Q: A methionine lies on a strand of acyl-coenzyme A thioesterase THEM4, beside a loop arginine, and a 66-residue minibinder is modelled against it.

The target is: MIHKINSKQHNSKLCFVCGLKNNFGIHAHFYVTENQELIALFTPSEEHQSYPGRLHGGIASAILDETIGRAILNKYETEVWGVTIELNLKFKKPIPLNQQLKVIGRITNENSRMFEGTGEIILPNGVVAVTAQGKYLKVPIEKITDFDIEENEWRVVELDSDPKEIEI

The starting binder is: MTIEELLDSLSPKDQRMVRAIIFYFGDGDDEELIEVARDLINADSVPESEKAIYQGLYDALIARLQ

Backbone model:
């Protein structure tokens, strides 16, 4: 299925998932589709292994958690964030290293205080490797942390390689 | 029932959920926390079993004001 990209979400400085200056991070980039789903693209390296050649399951959980939780930002931008209450994963296939991976997430249920979502990690051959379901509390950012936009480099980082559409 | 008694009565999962709500919305006075509980009680998307938990939180907070 081909997803048309409507916009790109922010990256940060040191987040393990989206922090572009975290030397240990996975450096994911996030794309909002026309249907308000969120697609993350990343290429894990050898440093992200659990066993040689395989992505650590905890890192799979980190990208899924962030991708699902970030879907709320499509609606509220920077005012309301998702704090994880519960995340359930099913690991179906091992995930390779050194290849671009696609993660898709969406909100499935929402009220004024909470939301639930689902997501999948999709292998280069189109097979779903991991599925997740999460439950999140909607929290204004100022109740979570003293977040300085400039210090955390919270901004949209546009790349020449940014796709205008992504096939899943 | 006090908030501590409510928490002691809940499953570990539900206790963590209520503690998170209290942590983020319970700073200062109880008015915002009461609003959060009320919104959850009234949300169509919330199962009845969960609404009972939020009703317990609401009732404990109201009792604490009096």
């Amino acid at each position: 299925m081909i997803h048309k990209i409507n916009s790109k979400q922010h990256n940060s400085k040191l987040c393990f998932v989206c922090g572009l200056k975290n030397n240990f991070g996975i450096h994911a980039h996030f794309y909002v589709t026309e249907n308000q789903e969120l697609i993350a693209l990343f290429t894990p390296s050898e440093e992200h292994q659990s066993y040689p050649g395989r992505l650590h399951g905890g890192i799979a959980s980190a990208i899924l958690d962030e991708t699902i939780g970030r879907a709320i930002l499509n609606k509220y931008e920077t005012e309301v964030w998702g704090v994880t209450i519960e995340l359930n994963l099913k690991f179906k296939k091992p995930i390779p290293l050194n290849q671009q991976l696609k993660v898709i997430g969406r909100i499935t249920n929402e009220n004024s205080r909470m939301f639930e979502g689902t997501g999948e990690i999709i292998l280069p051959n189109g097979v779903v490797a991991v599925t997740a379901q999460g439950k999140y509390l909607k929290v204004p950012i100022e109740k979570i942390t003293d977040f300085d936009i400039e210090e955390n480099e919270w901004r949209v980082v546009e790349l020449d390689s940014d796709p205008k559409e992504i096939e899943i | 029932m006090t908030i501590e008694e409510l928490l002691d009565s809940l499953s570990p999962k539900d206790q963590r959920m209520v503690r998170a709500i209290i942590f983020y919305f319970g700073d200062g006075d109880d008015e915002e926390l009461i609003e959060v509980a009320r919104d959850l009680i009234n949300a169509d998307s919330v199962p009845e079993s969960e609404k009972a938990i939020y009703q317990g939180l609401y009732d404990a907070l109201i009792a604490r004001l009096q």

How do they meet?

A: That methionine is M114. The binder's second helix lies across it and the target's V83, I85, L137 and V139, while the third helix and the following loop meet the target's R113 and N111. Residues numbered above 66 are always the target's. Nothing here is measured: structures and effects on binding are all computed.

Q: I need a binder at least as good as the parent sequence, meaning the best so far. Does the first step, R16Y, clear that bar?

A: Yes, and it is predicted to surpass it. On helix 2, R16 has no lasting contact with the target, whereas Y16 rests against I85. An aromatic ring probably covers that nonpolar side chain better than a flexible, charged arginine does. R16Y joins the parent sequence.

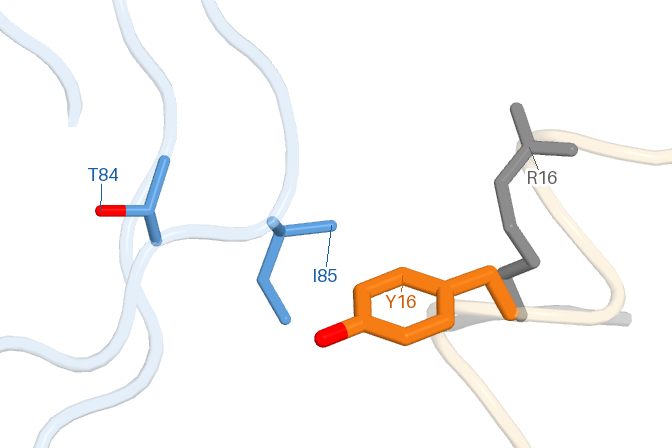
R16Y beside target T84 and I85, with the old side chain gray, the new one orange and target residues blue. Dashes in these pictures mark polar contacts in a single prediction; a bond that most other predictions lack is treated as absent in the text.

Q: Will the target be bound less tightly after I21S?

A: Yes, far less tightly, by prediction. I21 on helix 2 sits against the target's M114 and L137, and with serine there the binder cannot be placed reliably. A small polar side chain likely leaves that greasy patch unfilled. I21 stays.

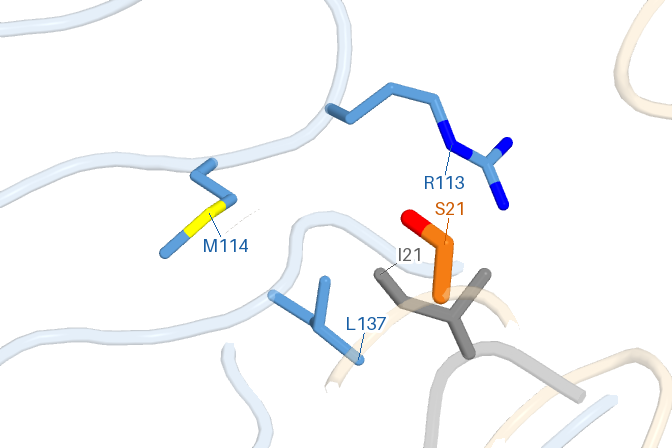
I21S with target R113, M114 and L137.

Q: Rate D14N: helps, hurts, or neutral?

A: Neutral, as modelled. Neither aspartate nor asparagine at this helix 2 position keeps hold of the target, so the charge seems to matter little. The parent sequence keeps D14.

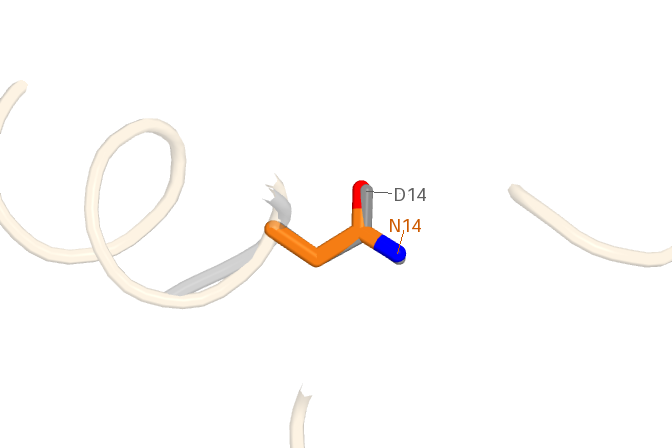
D14N, with no target residue near enough to draw.

Q: Weaker or stronger: the binder with K13H/E32W/S45T?

A: Much weaker, in the prediction. On helix 2, H13 replaces lysine's salt bridge to target E86 with a hydrogen bond. On helix 3, W32 leans on P140 and K143 but gives up the salt bridge to K143. In the loop, T45 bonds to the backbone of E110 instead of to N109 and N111. Contacts also rearrange along helix 2, where some form but M17 loses M114 and I21 loses L137. The missing charge pairs may contribute, though no change is isolated. None is kept.

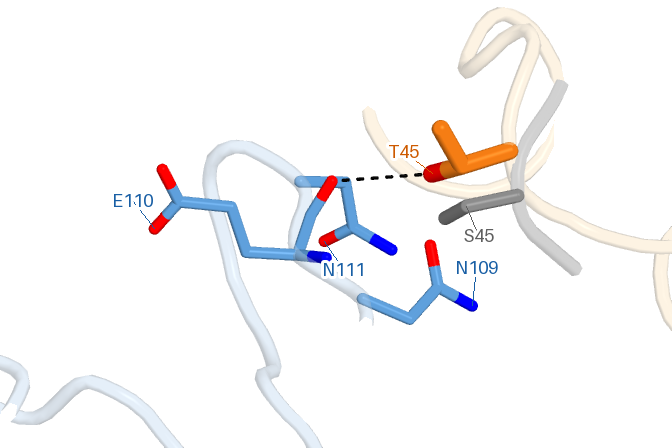
S45T with target N109, E110 and N111.

Q: Does L40D at least match the parent sequence?

A: No, it is predicted to fall short. L40 on helix 3 lies against the target's R113 and M114. Aspartate forms a salt bridge with R113, but the binder shifts, and despite new contacts from K13 and Y16, M17 leaves I85 and I21 leaves M114. The charge pair apparently cannot repay the lost nonpolar packing, so L40 stays.

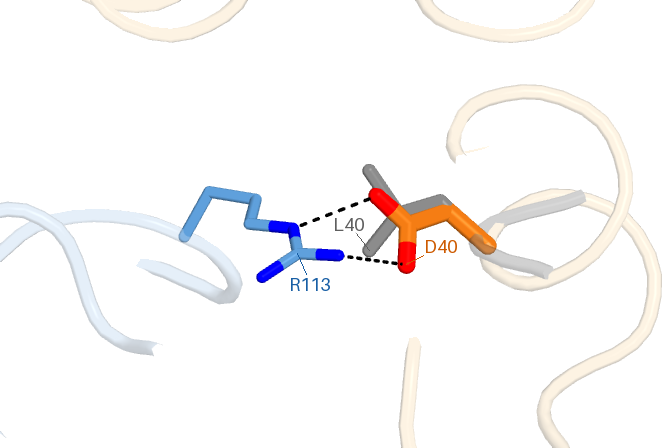
L40D with target R113, the old binder overlaid on the new pose.

Q: Does Y16F/M17R/E50D loosen the hold on the target?

A: Yes, the computed hold is far looser. F16 still meets I85, and R17 still meets I85 and M114, although it brings a charge onto nonpolar surface. On helix 4, the shorter D50 loses glutamate's salt bridge to target K135. The binder's K13 leaves E86 and ends up near the likewise positive K135, while I21 loses M114. Poorly balanced charge is a plausible cause, and the whole set is dropped.

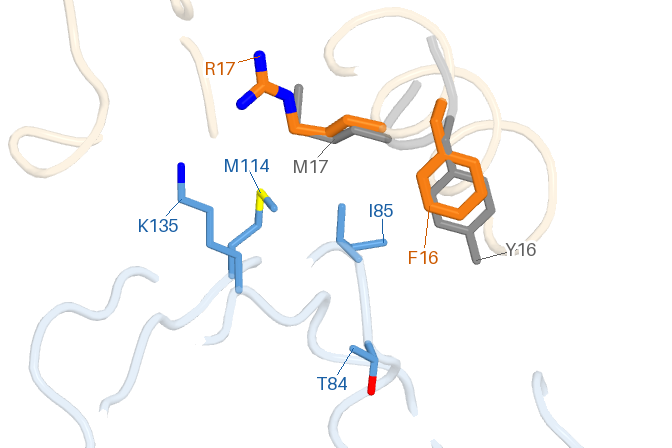
M17R and Y16F with target T84, I85, M114 and K135.

Q: Does K13L/Y16Q/E35D help, hurt, or do neither?

A: It hurts badly, according to the model. L13 still touches target E86 but cannot form lysine's salt bridge, and Q16 only grazes I85, which tyrosine covers. Position 35 on helix 3 hardly reaches R113 either way. The first two changes are the likelier culprits, but their shares cannot be separated. The parent sequence stands.

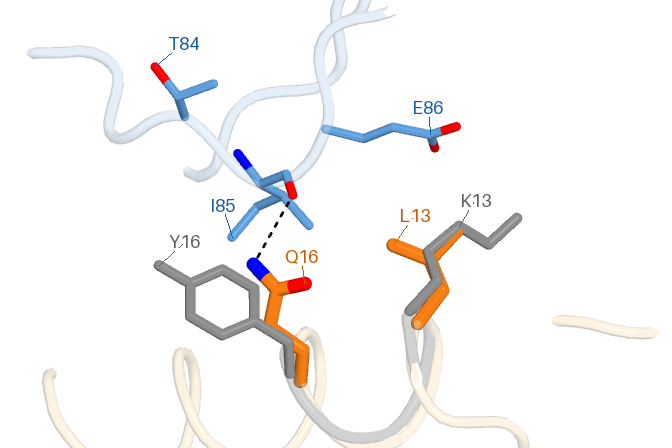
K13L and Y16Q with target T84, I85 and E86.

Q: Is the binder weaker or stronger with M17Y/I21Y/E32D?

A: It is expected to be far weaker. In the parent sequence, M17 and I21 together cover the target's I85, M114 and L137, and E32 pairs with K143. The variant has no trustworthy placement, so its contacts cannot be read. The tyrosines may be too bulky for the middle of the interface. All three changes are discarded.

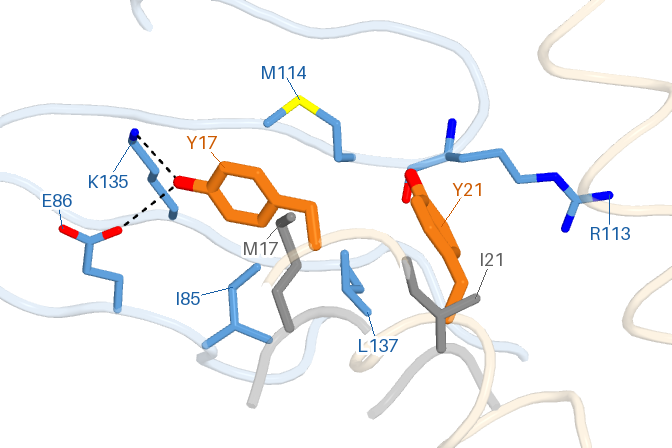
M17Y and I21Y with target I85, E86, R113, M114, K135 and L137.

Q: Is A20L/S45N/L65S at least as good as the parent sequence?

A: Yes, and the prediction puts it ahead. On helix 2, A20 only brushes the target's I85 and L137, while the longer leucine settles against V83 and I85. In the loop, N45 keeps serine's hydrogen bonds to N109 and N111, adds further bonding and packing with N109, and bonds to the backbone of E110. Position 65 on helix 4 stays clear of the target. Fuller packing and richer hydrogen bonding could each contribute. All three changes enter the parent sequence.

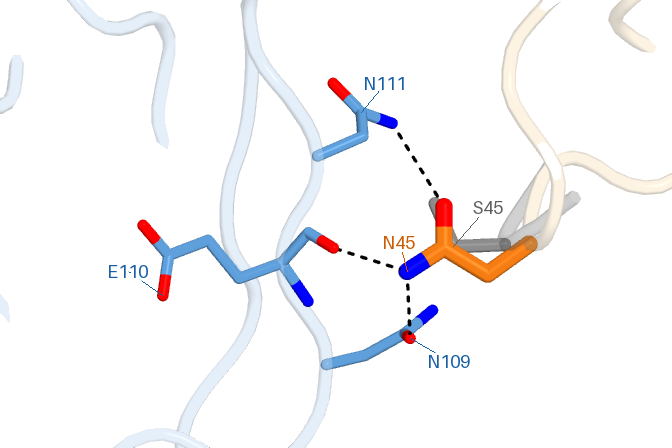
S45N with target N109, E110 and N111.

Q: Will binding be less tight after Q15E/F23H/I41V?

A: No, about equally tight, as computed. Positions 15 and 23 on helix 2 and 41 on helix 3 make no stable target contact before or after. The binder's N45 loses its added contacts with N109 and E110 at no evident cost, which suggests they are dispensable. These changes are not carried forward.

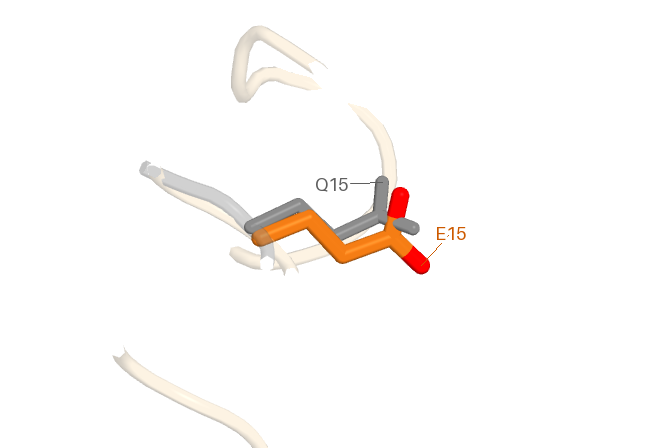
Q15E, with no target residue within drawing range.

Q: How does Y24I rate: helpful, harmful, or neutral?

A: Very harmful, by prediction. Y24 on helix 2 spans the target's V83, V139, K143 and I144, whereas isoleucine reaches only V139 and K143. Nearby, I21 loses M114 and F25 loses V139, and a new backbone hydrogen bond from binder D44 to N111 does not compensate. This spot seems to need the ring's reach as well as nonpolar character. Y24 stays.

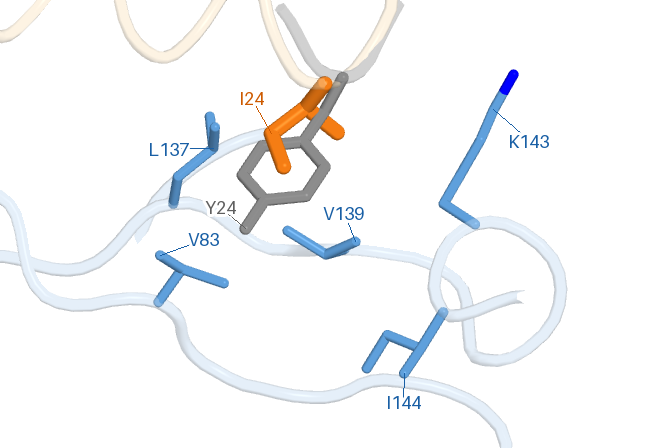
Y24I with target V83, L137, V139, K143 and I144.

Q: Weaker or stronger with L20T/L40Y/N45A?

A: Far weaker, as modelled. T20 keeps I85 but trades V83 for L137, and A45 lets go of the target's N109 to N111 stretch. Y40 retains R113 and M114 and extends to L137, while I21 loses M114, Y24 loses K143 and F25 loses L137. The larger ring may crowd helix 2 off its patch, but this step does not isolate it. Nothing is kept.

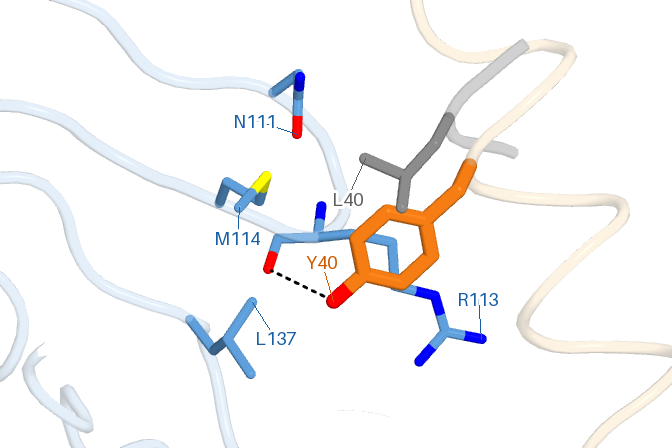
L40Y with target N111, R113, M114 and L137.

Q: Does E48A meet the standard of the parent sequence?

A: Yes, it roughly matches it in the prediction. This helix 4 position does not engage the target with either side chain, and N45's bond to the E110 backbone disappears without a clear penalty. With no gain, E48 remains.

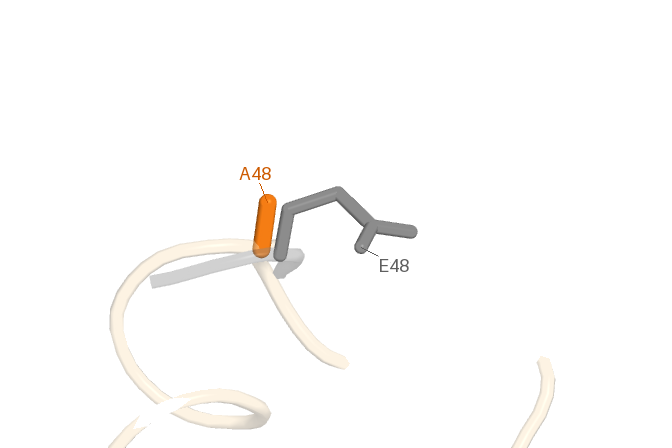
E48A, with no target residue close enough to show.

Q: Is the target held less tightly after Y16L/I21L/E50R?

A: Yes, much less tightly, the model predicts. L16 loses I85, and L21 keeps L137 but misses M114, so shape may matter even among nonpolar residues. R50 reverses the charge and forfeits the salt bridge to target K135. Binder K13 again leaves E86 and lies near K135, while L20 loses V83 and F25 loses V139. Any of the changes could contribute, and none is adopted.

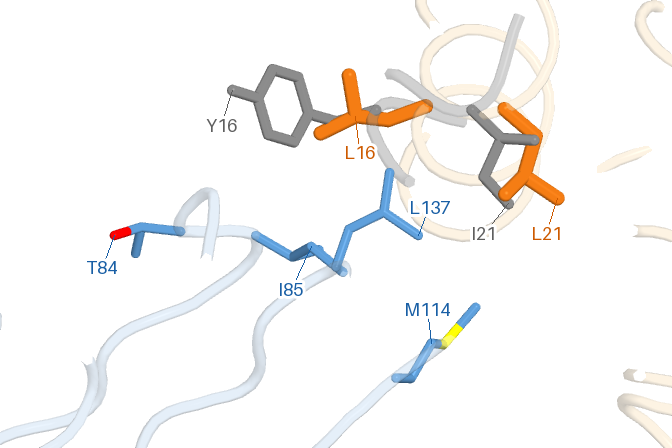
I21L and Y16L with target T84, I85, M114 and L137.

Q: Rate I41V on its own: helps, hurts, or neutral?

A: Predicted neutral. Neither side chain holds the target from this helix 3 position. N45 again sheds its added contacts with N109 and E110 to little effect. The parent sequence keeps I41.

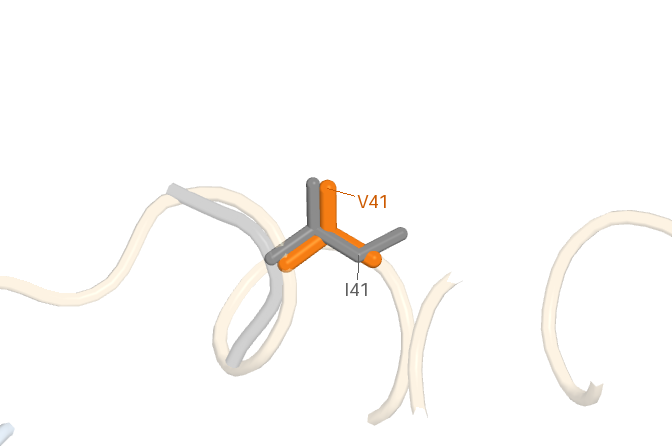
I41V, with no target residue near enough to appear.

Q: Does L20T/A43D/N45A make the binder weaker or stronger?

A: Neither, as computed. T20 keeps I85 but loses V83, and A45 exchanges asparagine's hydrogen bonds for simple contact with N111. In the same loop, A43 rests on N111, whereas D43 hydrogen-bonds to the side chain and backbone of target S112. Binder V46 gains N111, while D39 loses its packing against R113 and L40 loses M114. L20T and N45A also appear in the far weaker L40Y variant, so D43 may compensate here, Y40 may do the damage there, or both. The parent sequence is unchanged.

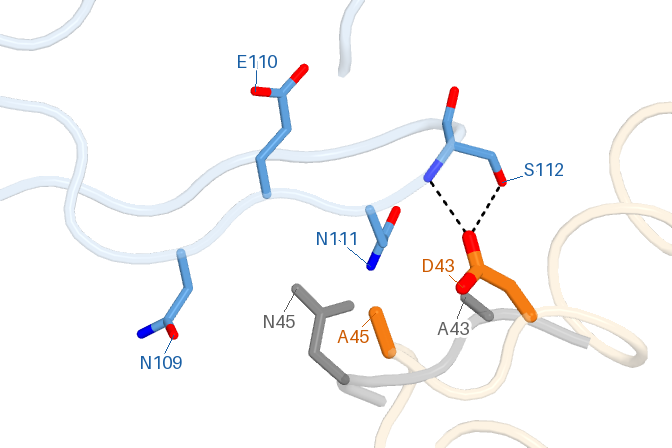
N45A and A43D with target N109, E110, N111 and S112.

Q: Does A52V clear the bar set by the parent sequence?

A: Yes, it is expected to be about level. Position 52 on helix 4 forms no lasting target contact as alanine or valine, so the extra bulk presumably adds nothing to the interface. A52 stays.

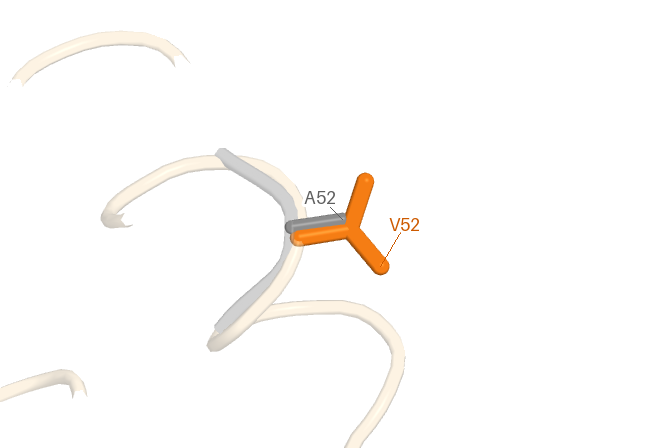
A52V, with no target residue close enough to draw.

Q: Which design is best overall?

A: The one carrying R16Y/A20L/S45N/L65S, predicted to be far better than the start, with a confidently modelled interface: MTIEELLDSLSPKDQYMVRLIIFYFGDGDDEELIEVARDLINADNVPESEKAIYQGLYDALIARSQ

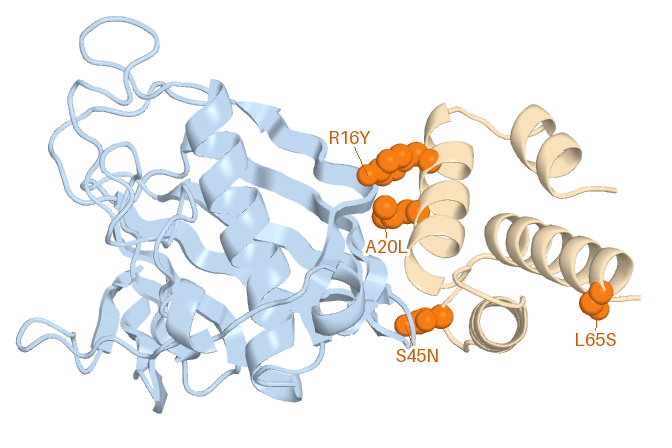
The whole final complex, with the target pale blue, the binder pale orange and side chains that differ from the start as orange spheres.

Q: What does this target want from a binder?

A: The predictions favor a well-fitted nonpolar face on helix 2. That means tyrosine at 16 over target I85, M17 and I21 around M114, and the rings of Y24 and F25 toward V139 and K143. Leucine at 20 reaches V83 and I85, while binder L40 and Y54 also cover M114. Single changes support Y16, I21, Y24 and L40 most directly.

Around that face, they favor complementary charges: binder K13 by E86, E32 by K143, D39 by R113 and E50 by K135, though this rests on contacts and combined changes. The binder's loop suits hydrogen-bonding residues, with N45 in the best design and D43 in a comparable one.

They disfavor serine at 21, aspartate at 40 and isoleucine in place of the ring at 24, along with combinations that put charge or extra bulk at 17, 21 or 40, or break the surrounding salt bridges. Changes confined to positions away from the interface bring no predicted gain.